# Designing an antibody Fv against a STAS/SEC14 domain-containing protein

The target is a STAS/SEC14 domain-containing protein from Hymenobacteraceae.

Target sequence: MPKTELKKPNGDVFLIAERAPDNSYIHAQWIGIQTLDTVKQGGSLYIEMLEDQPCSRLLNNHKELIGPWDIAQDWIVQYWTPKVMELGLEYMGQVLASGIYGKMSFHQLHQHIGDKFQIKMFEEVAPALEWLLTVDSEKSHLTPTR

Starting Fv, with the heavy and light chains each numbered sequentially: VH: QVQLTESGPGLVAPSQSLSITCTVSGFSHTNAEAHWVRQPPGKGLEWLVVISKGGKTAYNSALKSRLSISKDNSKSQVFLKMNSLQTDDTAMYYCARRWILGYWGQGTTLTVSS VL: DIELTQSPATLSVTPGDSVSLSCRASQSAYFPGHWYQQKSHESPRLLIKYISTLQSGIPSRFSGSGSGTDFTLSINSVETEDFGMYFCQQQNGDIVTFGGGTKLEIK

Co-folded model of the target and the binder:
């Protein structure tokens, strides 16, 4: 699966999206300052990827995201979230931004969407991916026999 | 490879109803949104309606009272119905697929004439 | 509903010219900046999505730009196969709106 890069008018990449070869997850890597327009473009690309082929796991990587993006909260809550839930998103491994304002924006979003699908927050990519690949284990969801 | 095929009545009298079918072939395309768009002769594109994967619908507000959309996922079919046809409903009717309308059928012509 | 106004209505050019087609929205949309080409007796074909993302298989002489309510489709060095109608499109919520179209014709 090819990587898809989205660029601002000045040529700066703001999102790299890639489906894992086995379709076990999609990696969305957000880079630099985000605006309402860049969030809309990136979020819409992800929706199209789910339409192309369902994938229940998203590695949402804000490690290189800079600054706040809370201007996009309403769009994500009202339009993006219902769409991706309908298309089969179940698990989001969230890698938090290194900076405080990006972290705060995600914590604010989480207050509105945290009960819509399973979200777990991480400081680093590796543990996020490990959790994401194991979270749907039938062993972890088995109900004890009475 | 995706193919979309519209089928419909061709000629209908005024005040009657339109029923047209879009049949989708190709991998996983029943998972995508389906849209109907029409184009009167020599004019622009007019979006009519969408049905989502989960069956949620939205309609062109000017035409909502006359339109309905449904689907049968087991047959990979999407249906458009339009009531109370008038001569200005004469158009090419297209089925289009995806969130962003990236796949279009060849269209089916509807003529509303007495 | 968001209205899309395209200008000019008709654009007459010679092959090799570079052109820009304008699309203005009455208000900002959730999913703006899509462009379609329709040649005579053909179905519409998606060219540009999300303002500037070129659809696979579309020649690189096509590009898109814009923000907010103003969007532009640019064709660098028009070829004879490019003549036809061009429509902009946006989606706001579940509602889709097309512009009225720009006809690109040979001068």
């Amino acid at each position: 699966m090819p990587k898809t890069e989205l660029k601002k008018p000045n040529g700066d990449v703001f999102l790299i999206a890639e489906r894992a070869p086995d379709n076990s997850y999609i990696h969305a890597q957000w880079i630099g300052i985000q605006t309402l327009d860049t969030v809309k473009q990136g979020g819409s690309l992800y929706i199209e990827m789910l339409e192309d082929q369902p994938c229940s796991r998203l590695l949402n990587n804000h490690k290189e995201l800079i600054g706040p993006w809370d201007i996009a909260q309403d769009w994500i809550v009202q339009y993006w979230t219902p769409k991706v839930m309908e298309l089969g998103l179940e698990y989001m491994g969230q890698v938090l931004a290194s900076g405080i304002y990006g972290k705060m924006s995600f914590h604010q979003l989480h207050q509105h969407i945290g009960d819509k699908f399973q979200i777990k927050m991480f400081e680093e990519v590796a543990p996020a991916l490990e959790w994401l690949l194991t979270v749907d284990s039938e062993k972890s969801h088995l109900t004890p026999t009475r | 490879q995706v193919q979309l095929t519209e089928s419909g009545p061709g000629l209908v009298a005024p005040s009657q109803s339109l029923s047209i079918t879009c049949t989708v072939s190709g991998f996983s395309h029943t998972n995508a949104e389906a849209h109907w768009v029409r184009q009167p002769p020599g004019k622009g594109l007019e979006w009519l309606v969408v049905i989502s994967k989960g069956g949620k619908t939205a309609y062109n507000s000017a035409l909502k009272s006359r339109l309905s959309i449904s689907k049968d996922n087991s047959k990979s079919q999407v249906f458009l119905k339009m009531n109370s046809l008038q001569t200005d409903d004469t158009a090419m009717y297209y089925c289009a697929r995806r969130w962003i309308l990236g796949y279009w059928g060849q269209g089916t012509t509807l003529t509303v004439s007495s | 509903d968001i209205e899309l106004t395209q200008s000019p209505a008709t654009l007459s050019v010679t092959p090799g010219d570079s052109v820009s087609l304008s699309c203005r929205a009455s208000q900002s949309a959730y999913f703006p900046g899509h462009w379609y080409q329709q040649k005579s007796h053909e179905s519409p074909r998606l060219l540009i999505k999300y303002i500037s993302t070129l659809q696979s298989g579309i020649p690189s002489r096509f590009s898109g730009s814009g923000s907010g309510t103003d969007f532009t489709l640019s064709i660098n060095s028009v070829e004879t196969e490019d003549f036809g109608m061009y429509f902009c499109q946006q989606q706001n919520g579940d509602i889709v709106t097309f512009g009225g179209g720009t006809k690109l014709e040979i001068k």

All structures and binding effects here are computational predictions, not experimental measurements.

## Light CDR loops

Problem: Does the light S52N variant retain less predicted affinity than the starting design?

Solution: No, it is predicted to retain about the same. In CDR-L2, serine only grazes target Q41, and asparagine grazes target K7 and Q41 without forming a firm contact. The starting design remains the incumbent.

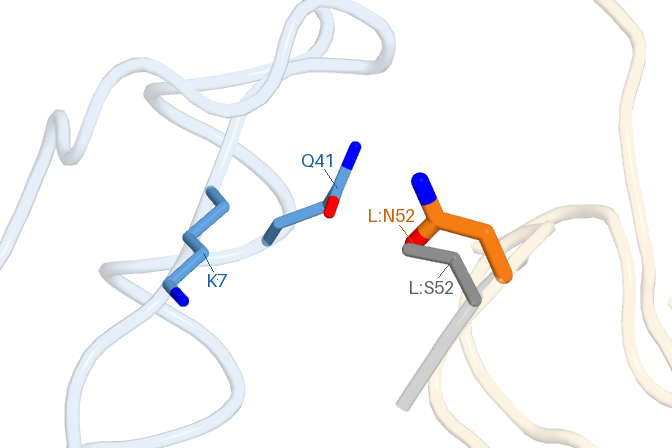
Light S52N near target K7 and Q41, with the old side chain gray, the new one orange and target residues blue. The close-ups each come from a single predicted structure, whose polar contacts are dashed; the text follows the consensus of the predictions, so the two can differ.

Problem: Is predicted binding diminished in the light Y30G variant?

Solution: No; modelled binding is enhanced, and this variant becomes the incumbent. The CDR-L1 tyrosine rests against target W75 and Y79, whereas glycine makes a backbone hydrogen bond to W75. Light F31 leaves target S44, but light P32 now meets target K40 and Q41, and heavy I100 meets target E48. Removing the ring probably lets the loops settle closer.

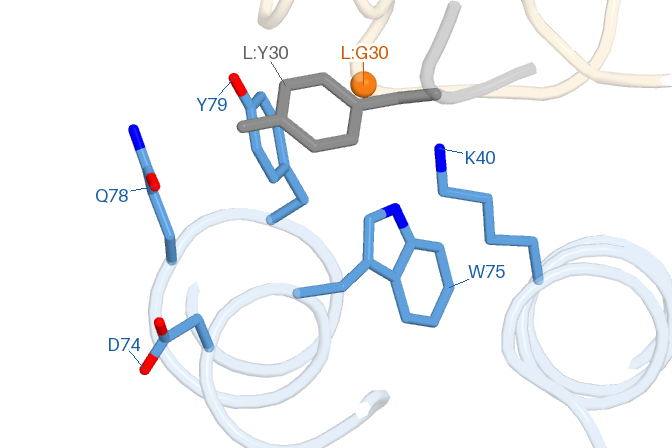
Light Y30G with target K40, W75 and Y79.

Problem: Does the light G30K variant hold on to the target more tightly?

Solution: Seemingly not; its predicted grip loosens. Lysine keeps the backbone bond and lies against target W75 and Y79, much like the original tyrosine, but the new contacts of light P32 and heavy I100 disappear. Both long side chains suggest that bulk here costs more elsewhere than it gains locally. Glycine stays.

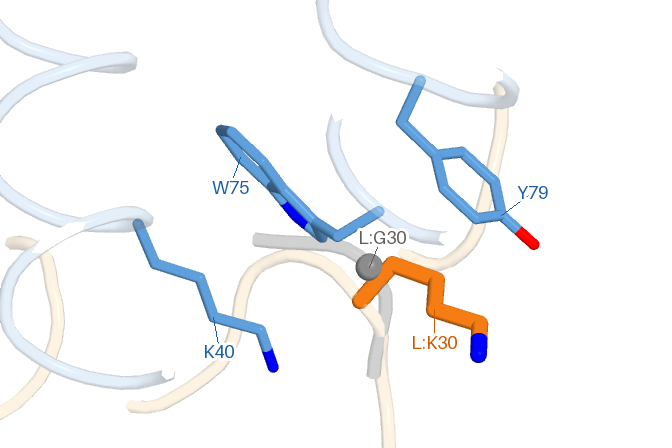
Light G30K with target K40, W75 and Y79.

Problem: Would the Fv bind better or worse after light S52Q and light N92D?

Solution: Neither; binding is expected to be similar. Light Q52 turns serine's faint contact into hydrogen bonds with target Q41 and the backbone of target K7. In CDR-L3, light D92 bonds to target Y79 just as asparagine does, while light Y50 loses its packing against target E48. Gains and losses may cancel, and neither change is kept.

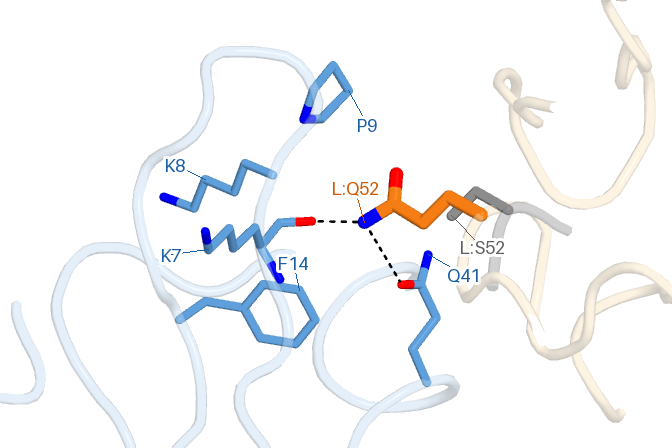
Light S52Q with target K7, K8 and Q41.

## The light framework and neighbouring loops

Problem: Does the variant with heavy F27H and light K49Y retain less affinity than the incumbent?

Solution: Yes, it is predicted to retain far less, and both changes are dropped. In the incumbent, heavy F27 in CDR-H1 has no lasting target contact, while framework residue light K49 leans on target E48 and forms a salt bridge with it. The variant cannot be placed reliably on the target. Losing that bridge is a plausible cause, but the effects of the two changes cannot be separated.

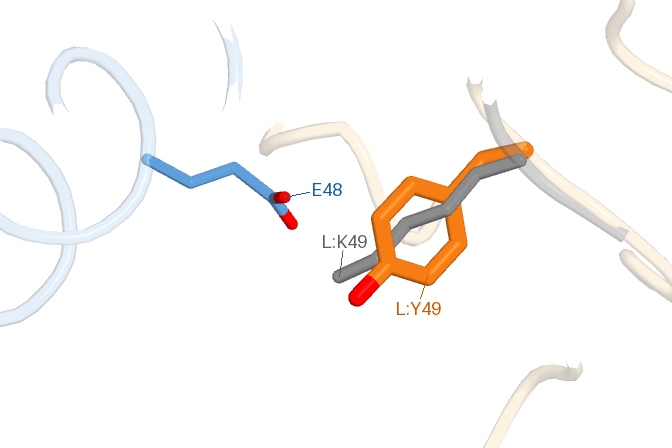
Light K49Y, laid onto the earlier design's pose, with target E48.

Problem: Is binding diminished in the light G93F variant?

Solution: No, computed binding stays about level. Glycine in CDR-L3 only brushes target Y79, and phenylalanine sits against it. The added packing apparently brings little benefit, so the incumbent stands.

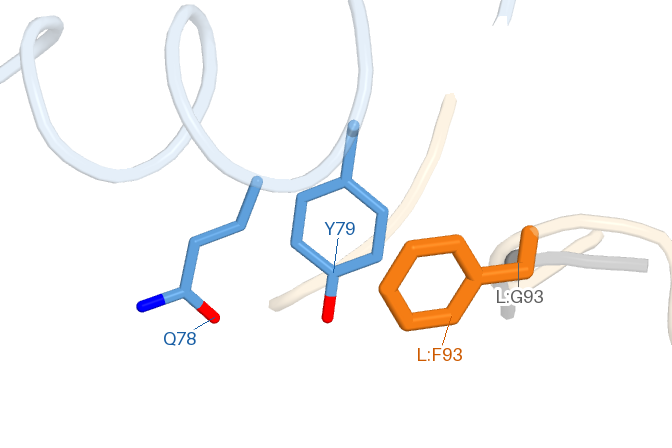
Light G93F with target Q78 and Y79.

Problem: Does the light K49T variant hold the target more tightly?

Solution: Seemingly not; its modelled grip loosens greatly. Short, neutral threonine hardly reaches target E48 and cannot replace lysine's salt bridge. Heavy I100 also loses target E48, and light P32 loses target K40 and Q41. This single change suggests that lysine's charge and reach help seat the wider interface. Lysine stays.

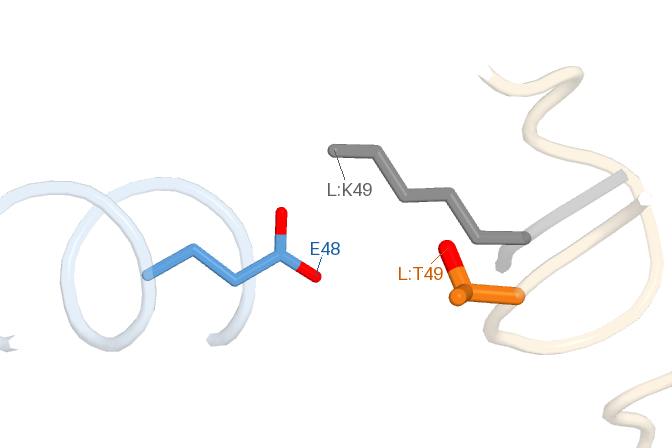
Light K49T with target E48.

Problem: Would the Fv bind better or worse after heavy R98M?

Solution: Worse, according to the prediction. This CDR-H3 arginine forms salt bridges with target E48, E51 and D52, an acidic patch on a helix. Methionine preserves only the packing against E51. The pose shifts: heavy H29 reaches target D52, but heavy E33 comes near the similarly charged target E51, and light G30 and F31 lose their contacts around target W75 and Y79. A hydrophobic chain seems a poor substitute for the positive charge, and arginine is retained.

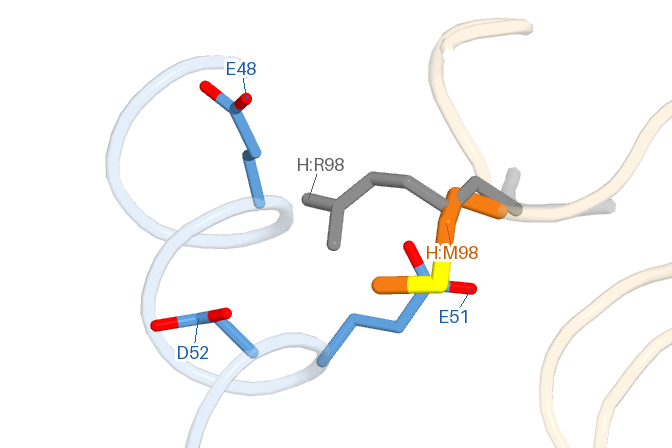
Heavy R98M with target E48, E51 and D52.

Problem: Does the light K49N variant retain less affinity than the incumbent?

Solution: Yes, far less is predicted. Asparagine hydrogen-bonds to target E48 in place of lysine's salt bridge and packing. Heavy K53 and R98 gain some packing, but R98 loses its bridge to target E51, and light P32 again leaves target K40 and Q41. A neutral polar partner for target E48 appears insufficient here, so the change is discarded.

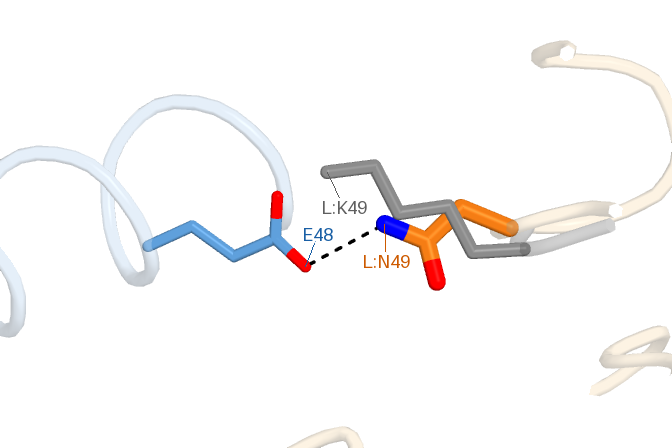
Light K49N with target E48.

## CDR-L3 and CDR-H3

Problem: Is binding diminished in the light G93Y variant?

Solution: No, it is predicted to be much the same. Like phenylalanine, tyrosine replaces glycine's glancing contact with packing against target Y79. Its hydroxyl adds no hydrogen bond to the target, and the incumbent is unchanged.

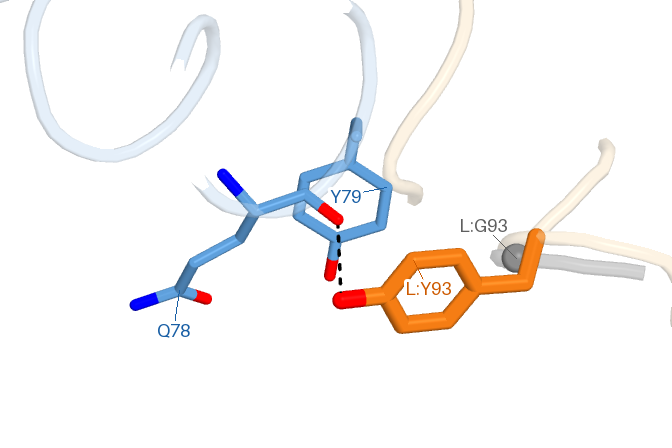
Light G93Y with target Q78 and Y79.

Problem: Does the light G93V variant grip the target more tightly?

Solution: Seemingly not; its computed grip stays similar. Valine also fits against target Y79, now joined by light N92. However, light D94 approaches the like charge of target E86, and heavy W99, heavy I100 and light P32 each lose some packing. The position seems to tolerate varied shapes without rewarding packing alone. Valine is not adopted.

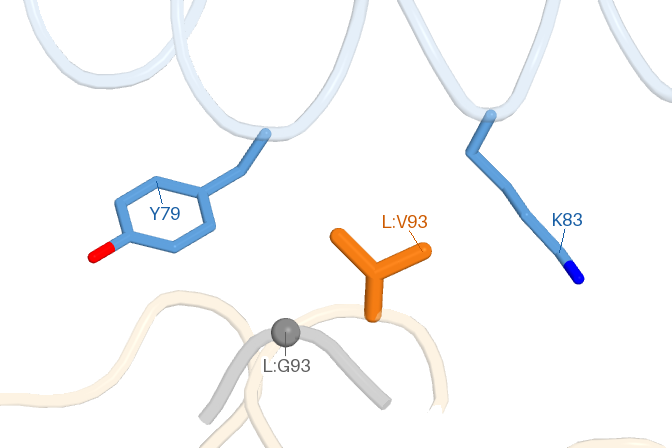
Light G93V with target Y79 and K83.

Problem: Would the Fv bind better or worse after heavy R98E?

Solution: Far worse, by prediction. The variant has no dependable modelled position on the target, so its contacts are unknown. Glutamate puts a negative charge where arginine pairs with target E48, E51 and D52, making repulsion the likely explanation. This fits the smaller penalty for neutral methionine. Arginine stays.

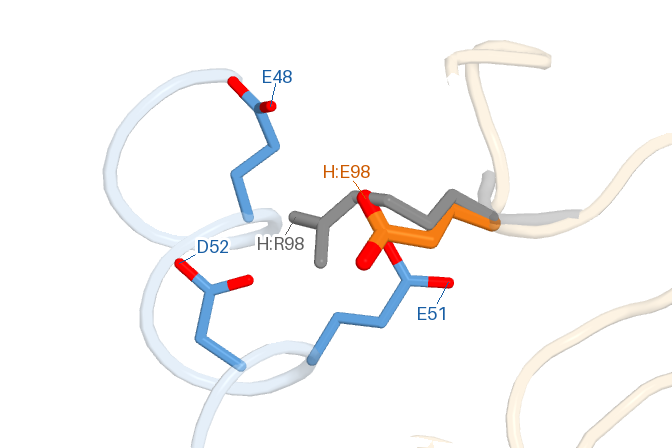
Heavy R98E, laid onto the earlier design's pose, with target E48, E51 and D52.

Problem: Does the variant with heavy W99Y and light G93Q retain less affinity than the incumbent?

Solution: No, it is predicted to hold more, and both changes enter the incumbent. Heavy Y99 preserves tryptophan's packing against target S44 and I47 and its backbone bond to target E51. It trades contact with target E48 and K83 for packing and a hydrogen bond at target Y79. Light Q93 rests on that same tyrosine and makes a backbone hydrogen bond to it, and light D94 bonds to it too.

Elsewhere, heavy K53 meets target L87, and heavy E33 exchanges one acidic neighbour, target E86, for another, E51. Light G30 loses its bond to target W75, and light F31 leaves target Y79. The new hydrogen bonds around Y79 may explain the gain, but neither change can be credited alone.

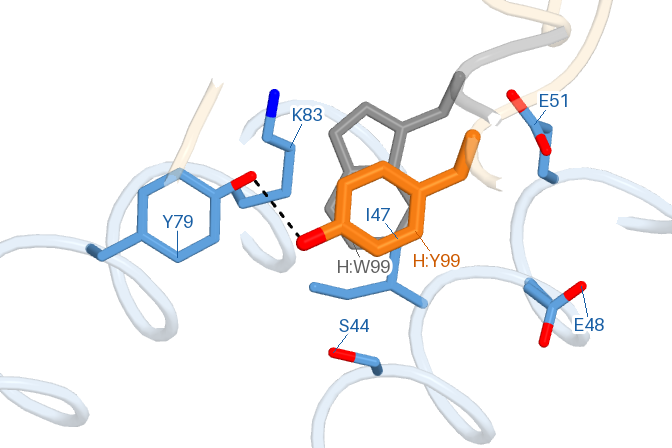
Heavy W99Y with target S44, I47, E51 and Y79.

## CDR-H3, CDR-L1 and CDR-L2

Problem: Is binding diminished in the variant with heavy R98F and light G30S?

Solution: Yes, predicted binding is greatly diminished. Phenylalanine lies against target E51 but forms none of arginine's salt bridges. Light S30, like glycine in the incumbent, only skims the target. Despite some new packing elsewhere, light A29 loses its backbone bond to target K40, and light K49 its packing against target E48. The missing charge fits the other losses at heavy position 98, although serine may contribute. Neither change is kept.

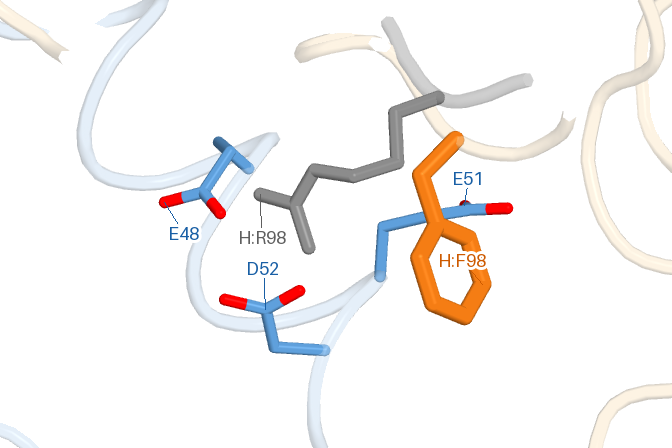
Heavy R98F with target E48, E51 and D52.

Problem: Does light S52N, made on the present incumbent, give a tighter hold on the target?

Solution: Seemingly yes; the predicted hold tightens, and the change is kept. Serine has no consistent target contact here, whereas asparagine hydrogen-bonds to the backbone of target K7, on a strand. Light Y50 also gains contact with neighbouring target L6. The same change is neutral in the starting design, so the intervening changes may position CDR-L2 where the amide can reach the strand.

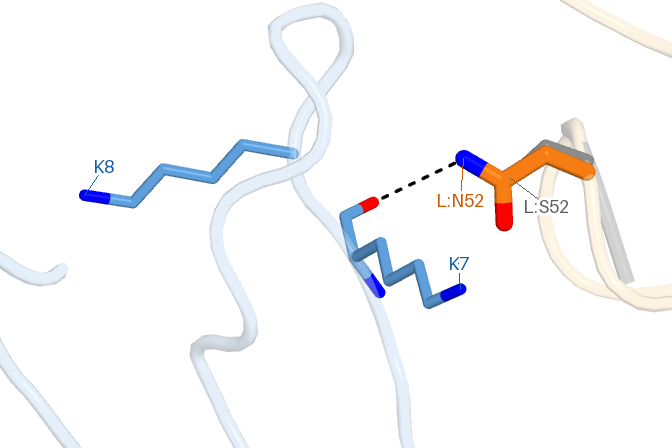
Light S52N with target K7 and K8.

## The whole interface

The best design carries heavy W99Y with light Y30G, S52N and G93Q. It is predicted to bind far better than the starting design, and its interface is modelled with confidence.

Final sequence: VH: QVQLTESGPGLVAPSQSLSITCTVSGFSHTNAEAHWVRQPPGKGLEWLVVISKGGKTAYNSALKSRLSISKDNSKSQVFLKMNSLQTDDTAMYYCARRYILGYWGQGTTLTVSS VL: DIELTQSPATLSVTPGDSVSLSCRASQSAGFPGHWYQQKSHESPRLLIKYINTLQSGIPSRFSGSGSGTDFTLSINSVETEDFGMYFCQQQNQDIVTFGGGTKLEIK

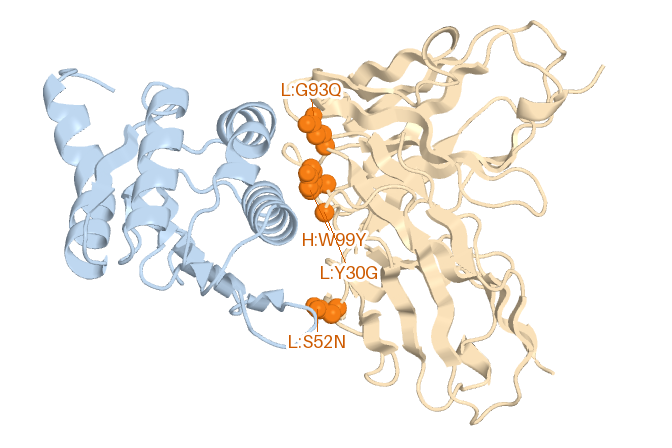
The final complex, with the target pale blue, the binder pale orange and side chains that differ from the start as orange spheres.

The predictions favor long, positively charged side chains facing the target's acidic helix. In the final model, light K49 bridges to target E48, and heavy R98 bridges to target D52 while resting on E51. Light Y50 adds aromatic packing and hydrogen bonds along the same helix, and heavy E33 and light D94 pair with target K83.

They also favor glycine at light position 30, heavy Y99 together with light Q93 around target Y79, and, in that setting, asparagine at light position 52 for the target's K7 backbone. Hydrophobic packing alone at light position 93 offers no clear predicted gain. The choices they disfavor are bulk at light position 30, neutral replacements for light K49, and neutral or acidic replacements for heavy R98.